The target was the glycine cleavage system H protein, a small lipoyl-bearing carrier that takes part in glycine breakdown. The site lay mostly on its strands and adjoining loops, where a patch of hydrophobic side chains sat among acidic ones, with a short helix at one edge.

The target had this sequence: MTRYYTEDHEWIDVDGDSATVGITDYAQSQLGDIVFAEVPAPDTVLKKGGDAAVVESVKAASDVYAPVSGTVTEGNDALEGDPSLVNSDPEGDGWFFKLTLSDTGELDSLMDADAYKAFVEAL

The starting design, a helical minibinder of 77 residues, had this one: HIIFPKDPKARIRMMLKIARQFLAEGNVKLFLEALDLIKEYVEELIENEKDEKDKKYFKRKLKFLKELKEIVKEENQ

All the complexes were modelled, so the structures and binding outcomes were predictions, not measurements.

In the starting model, the binder's third helix lay across the target's Val35, Phe36 and Val58, while its first helix reached the target's Glu38, Glu56 and Asp63. Each trial made one or two swaps in the binder and was compared with the running best, which at first was the starting design.

The first trial changed Phe4 to Tyr, in a binder loop that had no lasting contact with the target. The variant was predicted to bind about as tightly as before, and the swap was not kept. Tyrosine found no steady partner either, so its added hydroxyl probably had nothing to contribute.

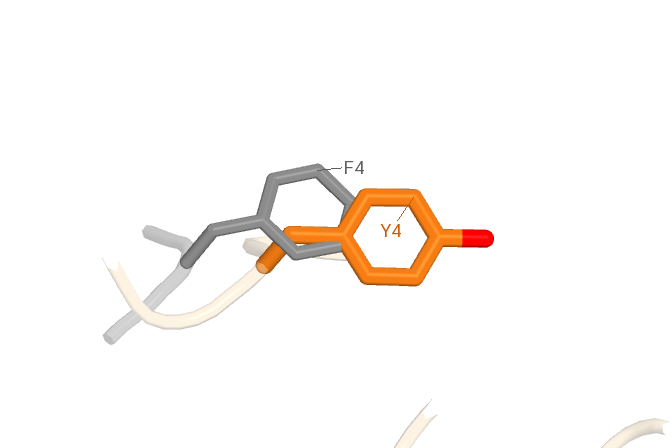
Phe4 to Tyr is shown with no target residue near enough to draw; close-ups show the old side chain in gray, the new one in orange and target residues in blue. Here and below, any dashes link polar atoms that lie close in one sampled model; the text counts only contacts that most of the models share.

Trial 2 changed Lys61 to Met on the third helix, where the lysine rested against the target's Phe36 and formed a salt bridge with its Glu56. This binder was predicted to bind more weakly. Methionine still met Phe36, and the binder's Arg13 gained a contact with the target's Val54, but the bridge from position 61 was gone. Lysine apparently did two jobs, packing with its carbon chain and pairing with its charged tip, and methionine could do only the first.

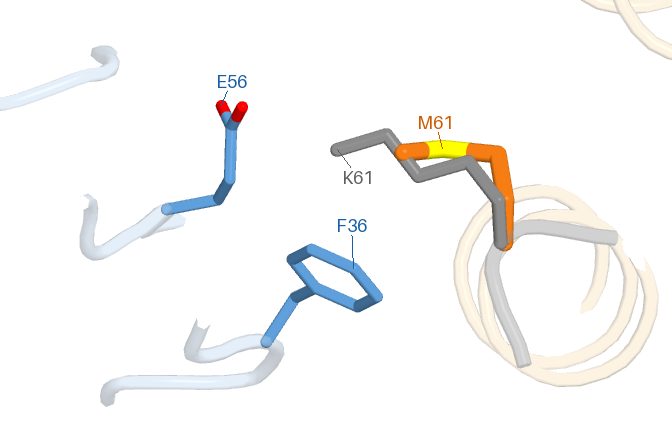
Lys61 to Met is shown beside the target's Phe36 and Glu56.

Farther along that helix, trial 3 changed Leu68 to Tyr, replacing a side chain that leaned on the target's Val58. The prediction was for far weaker binding, and the binder could no longer be placed reliably on the target. With no new contacts to inspect, a plausible reading was that a rigid ring with a polar tip fitted badly in a space suited to an aliphatic chain.

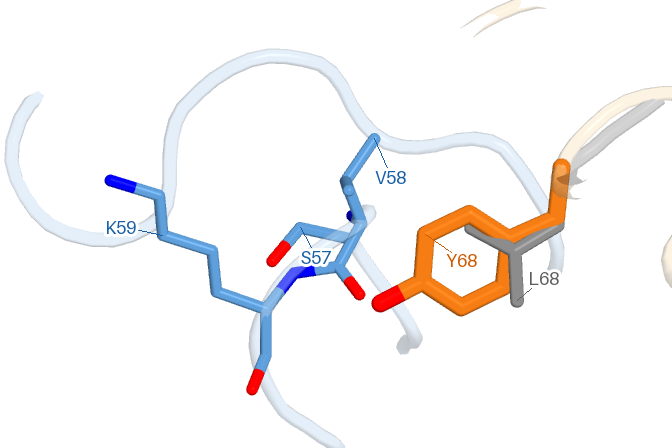
Leu68 to Tyr is overlaid on the earlier design's pose, near the target's Ser57, Val58 and Lys59.

Trial 4 made two swaps on the first helix, Lys9 to Arg and Arg13 to Tyr. The old residues formed salt bridges with the target's Glu38 and Asp63, respectively. Together the swaps were predicted to weaken binding greatly, and they left no trustworthy model of the complex. Arginine preserved one positive charge while tyrosine removed the other, which may have mattered against an acidic surface, but the trial could not apportion the loss.

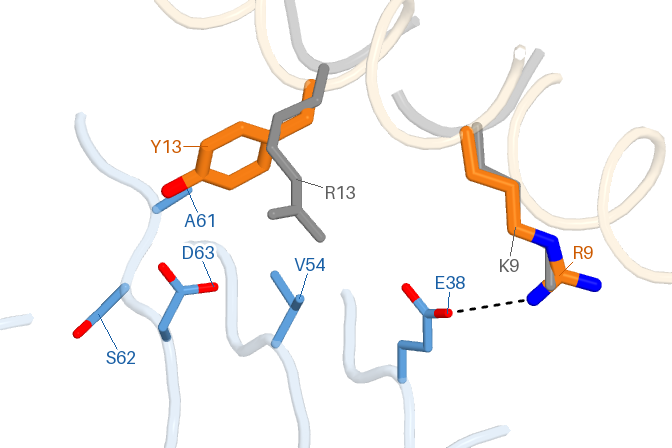
Lys9 to Arg and Arg13 to Tyr appear with target residues including Glu38, Ala61 and Asp63.

In trial 5, Leu23 to Ser on the first helix came with Leu68 to Ala. Both leucines faced the target's Val58, the first only grazing it and the second packing against it. The pair was predicted to bind more weakly. Ser23 made no steady contact, though Ala68 still reached Val58 and the binder's Phe31 joined it there. Elsewhere, the binder's Lys9 lost its salt bridge and its Phe64 left the target's Glu56. Shrinking both leucines probably gave Val58 poorer hydrophobic cover.

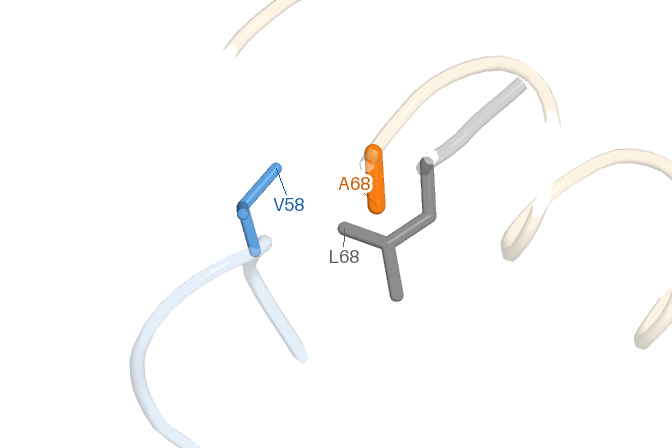
Leu68 to Ala is shown next to the target's Val58.

Trial 6 combined Leu16 to Thr with Arg20 to Ile, both on the first helix. Leu16 merely brushed the target's Glu56. Arg20 formed a salt bridge with that glutamate, hydrogen-bonded to the backbone of the target's Ser57 and Val58, and lay against its Lys59 and Ala60. Binding was predicted to be much weaker, and no dependable arrangement emerged. Isoleucine could supply neither the charge nor the side-chain hydrogen bonds, making it the likelier cause, although the swaps were not separated.

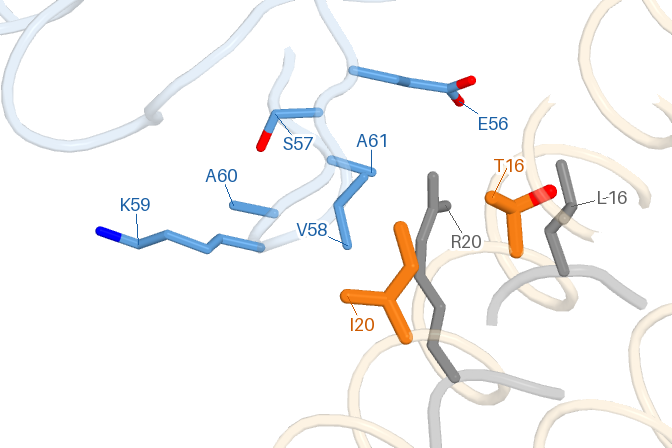
Leu16 to Thr and Arg20 to Ile are shown along the target's stretch from Glu56 to Ala61.

For trial 7, the swaps were Leu16 to Ser and Tyr57 to Asn. While Leu16 was only at the margin of the interface, Tyr57 on the third helix pressed against the target's Phe36 and Glu38 and hydrogen-bonded to the latter. The variant was predicted to bind far more weakly, with its position on the target uncertain. Losing the aromatic ring could have explained this, as could putting serine, a poorer helix former, in place of leucine.

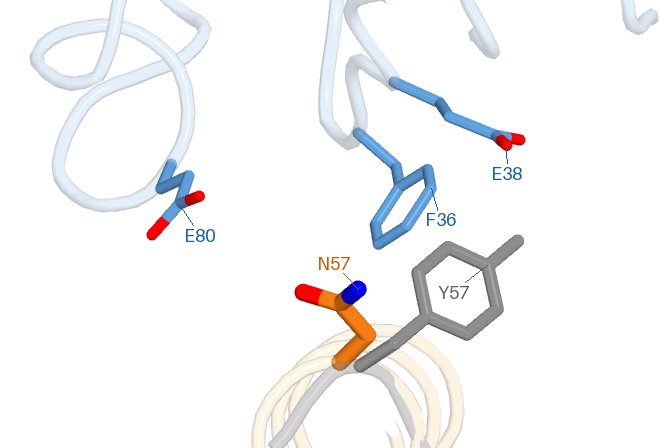
Tyr57 to Asn is superimposed on the earlier design's pose, with the target's Phe36, Glu38 and Glu80.

Trial 8 paired Lys9 to Arg with Glu67 to Met. The lysine bridged to the target's Glu38, and the glutamate, on the third helix, just reached the target's Val35. Predicted binding fell sharply, and the model gave no reliable contacts to explain why. Arg9 had now appeared in two much weaker variants, which cast suspicion on it, but it was never tested alone.

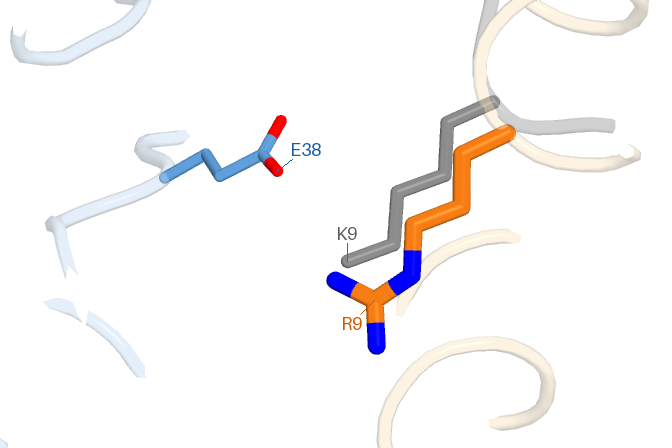
Lys9 to Arg is shown with the target's Glu38.

Next, trial 9 changed Arg13 to Glu and Tyr57 to Phe. The arginine paired with the target's Asp63, and the tyrosine met the target's Phe36 and Glu38. This design was predicted to bind much more weakly and had no convincing placement. Reversing the charge may have set acid against acid, while phenylalanine lacked the hydroxyl for a hydrogen bond to Glu38. Either change could have contributed.

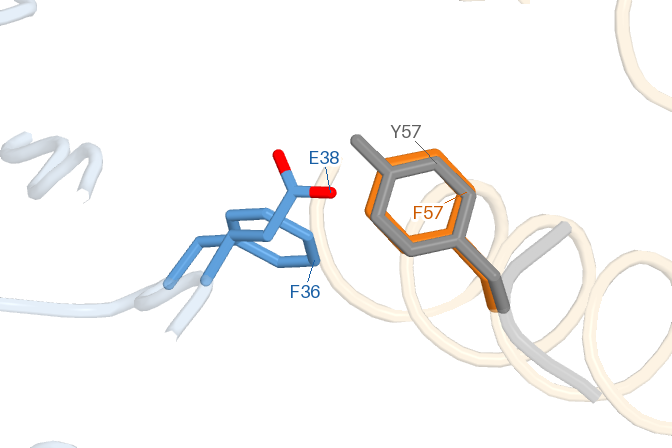
Tyr57 to Phe appears beside the target's Phe36 and Glu38.

Trial 10 made a single swap, Arg20 to His, at the residue that engaged the target from Glu56 through Ala60. Far weaker binding was predicted, with no settled pose. This time the loss belonged to position 20 alone. Histidine, shorter and mostly uncharged, presumably could not reach the backbone and pair with the glutamate as arginine had.

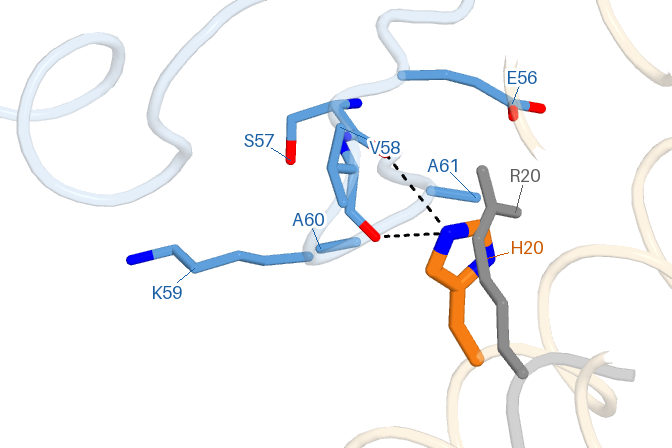
Arg20 to His is shown against target residues Glu56 through Ala61.

Trial 11 joined Arg20 to Glu with Phe64 to Ser. Both old residues touched the target's Glu56, and Phe64, on the third helix, also covered the target's Val35 and Phe36. The variant was predicted to bind far more weakly, and its contacts could not be assigned. A negative charge facing Glu56 was a likely problem, and the serine's own effect could not be read alongside it.

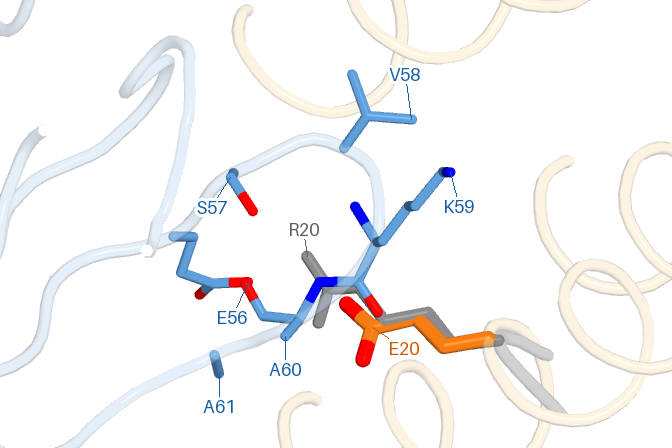
Arg20 to Glu is laid over the earlier design's pose, beside target residues Glu56 through Ala61.

In trial 12, the swaps were Arg20 to Lys, at the salt bridge to the target's Glu56, and Glu43 to Arg, at a second-helix position with no regular target contact. Again the prediction was much weaker binding without a reliable complex. Positive charge alone seemed insufficient at position 20, perhaps because lysine could not reproduce the spread of hydrogen bonds from arginine's flat guanidinium group. An effect of Arg43 on the binder itself remained possible.

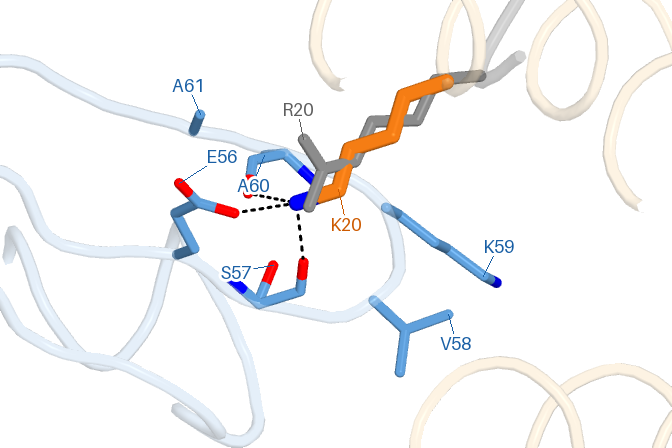
Arg20 to Lys is drawn with the target's segment from Glu56 to Ala61.

Trial 13 changed Arg60 to Met on the third helix. The arginine lay against the target's Phe36 and Glu80 and hydrogen-bonded to the backbone of its Ala37. With this one swap the binder was predicted to bind far more weakly, and where it sat became unclear. Methionine offered a long chain but no hydrogen-bond donor, suggesting that arginine's charged end had helped hold the helix in place.

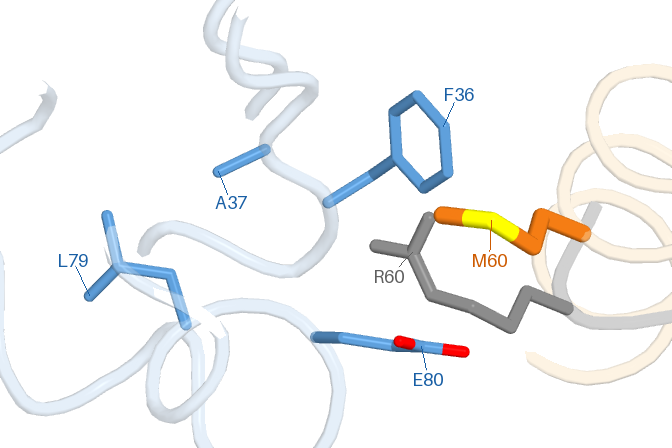
Arg60 to Met is shown among the target's Phe36, Ala37, Leu79 and Glu80.

Trial 14 took Arg13 to Tyr by itself, replacing the partner of the target's Asp63. The variant was predicted to bind more weakly, so the starting design remained the running best. Tyrosine settled against the target's Ala61, which apparently did not make up for the salt bridge. The loss was smaller than in trial 4, implying that Lys9 to Arg had added to the damage there.

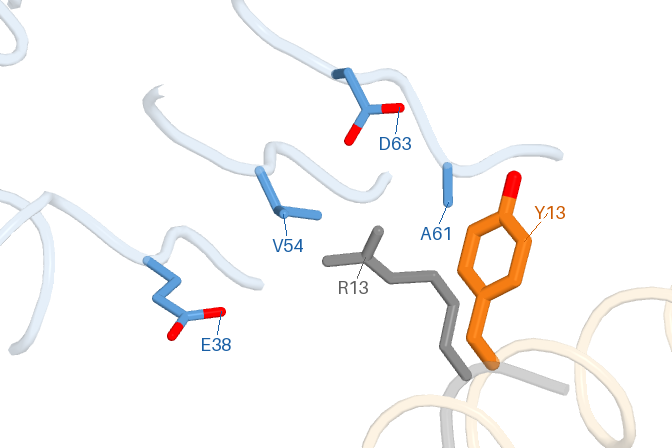
Arg13 to Tyr appears with the target's Glu38, Val54, Ala61 and Asp63.

Trial 15 brought together Ile3 to Val and Phe64 to Ala. Ile3 sat in a loop without steady target contact, whereas Phe64 lay on the target's Val35, Phe36 and Glu56. This design was predicted to bind far more tightly, and it became the running best with both swaps carried forward.

Val3 made no lasting contact, Ala64 still touched Val35 and Phe36, and the binder's Leu68 now reached Val35 too. The gain came even though the binder's Lys9 and Arg13 lost their salt bridges, its Tyr57 stopped packing against the target's Glu38, and its Glu75 approached the like-charged Asp33 of the target. Removing the bulky ring may have let the third helix sit closer to the hydrophobic patch, though neither swap was isolated.

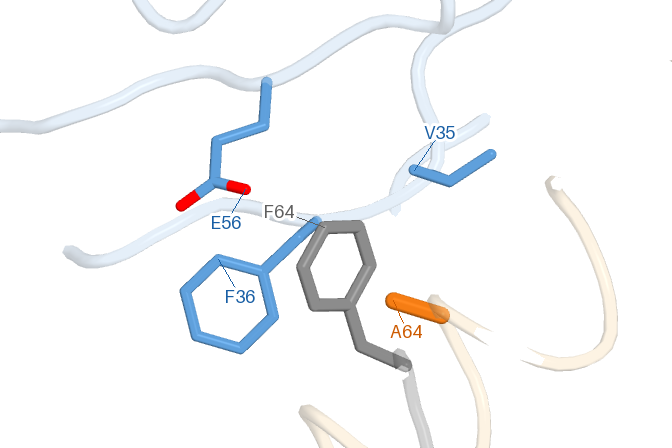
Phe64 to Ala is shown facing the target's Val35, Phe36 and Glu56.

On that background, trial 16 changed Leu32 to Phe and Glu67 to Val. Leu32, on the second helix, had no stable contact with the target, and Glu67 only skimmed the target's Val35. Tighter binding was predicted, and both swaps entered the running best. Phe32 stayed out of steady contact, while Val67 packed against Val35. The binder's Arg13 regained its bridge to the target's Asp63 and its Tyr57 returned to packing on the target's Glu38, while its Leu68 slipped off Val35. A nonpolar neighbour plausibly suited Val35 better than a carboxylate had, but Phe32 might also have helped from within the binder.

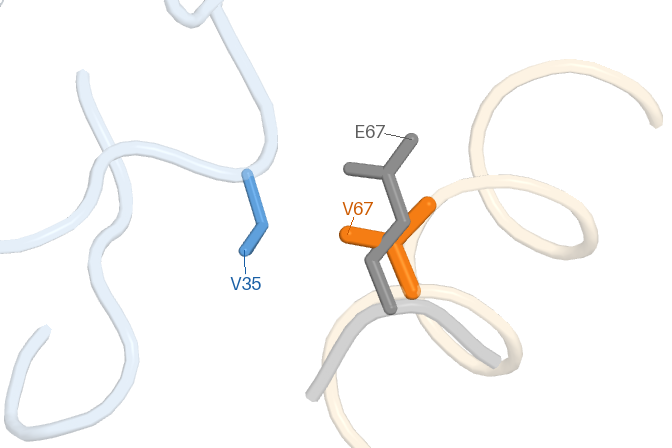
Glu67 to Val is shown next to the target's Val35.

Trial 17 changed Arg20 to Gly and Ala64 to Ile. The arginine still held the target's stretch from Glu56 to Ala60, and the alanine sat on the target's Val35 and Phe36. The result was predicted to bind far more weakly, with no credible pose, and neither swap was kept. Glycine removed the arginine's entire side chain, and isoleucine may have crowded position 64, but the earlier losses at position 20 suggested that the first change could have been enough.

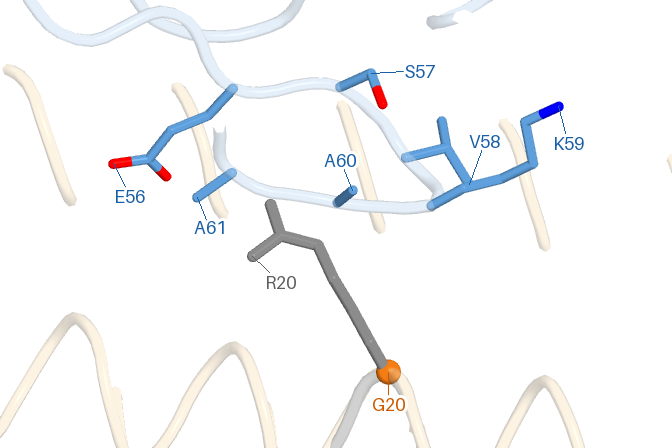
Arg20 to Gly is placed on the earlier design's pose, alongside target residues Glu56 through Ala61.

Trial 18 changed Leu68 to Met, where the leucine rested on the target's Val58. The variant was predicted to bind more tightly and became the running best. Methionine touched both Val35 and Val58 of the target, although the binder's Tyr57 again lost its packing against the target's Glu38. A flexible, unbranched chain probably spanned the two valines well, whereas in the earlier background tyrosine may have been too bulky and alanine too short.

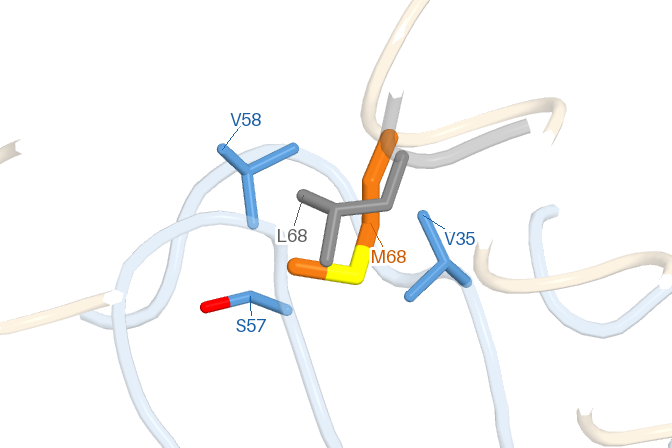
Leu68 to Met is shown with the target's Val35, Ser57 and Val58.

That design was the best overall. It carried Ile3 to Val, Leu32 to Phe, Phe64 to Ala, Glu67 to Val and Leu68 to Met, and it was predicted to bind far more tightly than the start, through a confidently modelled interface.

Its sequence was: HIVFPKDPKARIRMMLKIARQFLAEGNVKLFFEALDLIKEYVEELIENEKDEKDKKYFKRKLKALKVMKEIVKEENQ

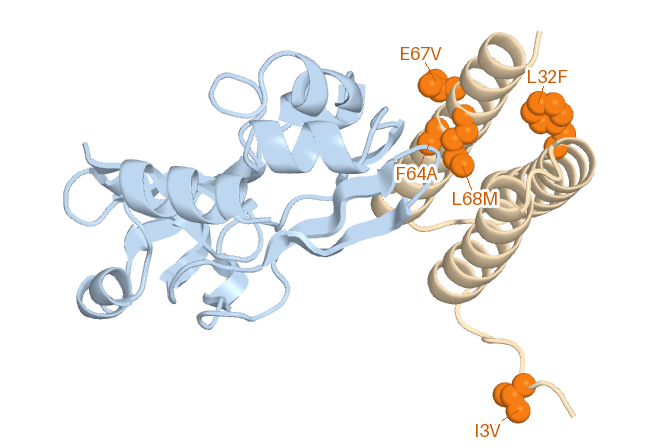
The whole final complex is shown with the target in pale blue, the binder in pale orange and the side chains that differ from the start as orange spheres.

What, then, did this target want from a binder? The predictions favored arginine at binder position 20, pairing with the target's Glu56 and bonding to the backbone beside it, and arginine at 60, reaching the backbone of the target's Ala37. They favored lysine at 61 for both packing and charge. Tyrosine at 57 stayed against the target's Phe36, though it was only ever replaced in paired swaps. Arginine at 13 fared better than tyrosine, but its salt bridge was absent from the final interface.

Over the target's Val35, Phe36 and Val58, the predictions favored nonpolar side chains of well-matched size: a small alanine at 64, valine at 67 and a flexible methionine at 68, next to the unchanged Ile71. Of those gains, only the methionine's was shown by a single swap. At the edges, the binder's Lys63 bonded to the backbone of the target's Gly81 and its Glu75 remained near the target's Asp33, both untested. The predictions argued against replacing either anchoring arginine, against removing the positive charge at 61, and against bulky aromatic rings at 68 and probably at 64.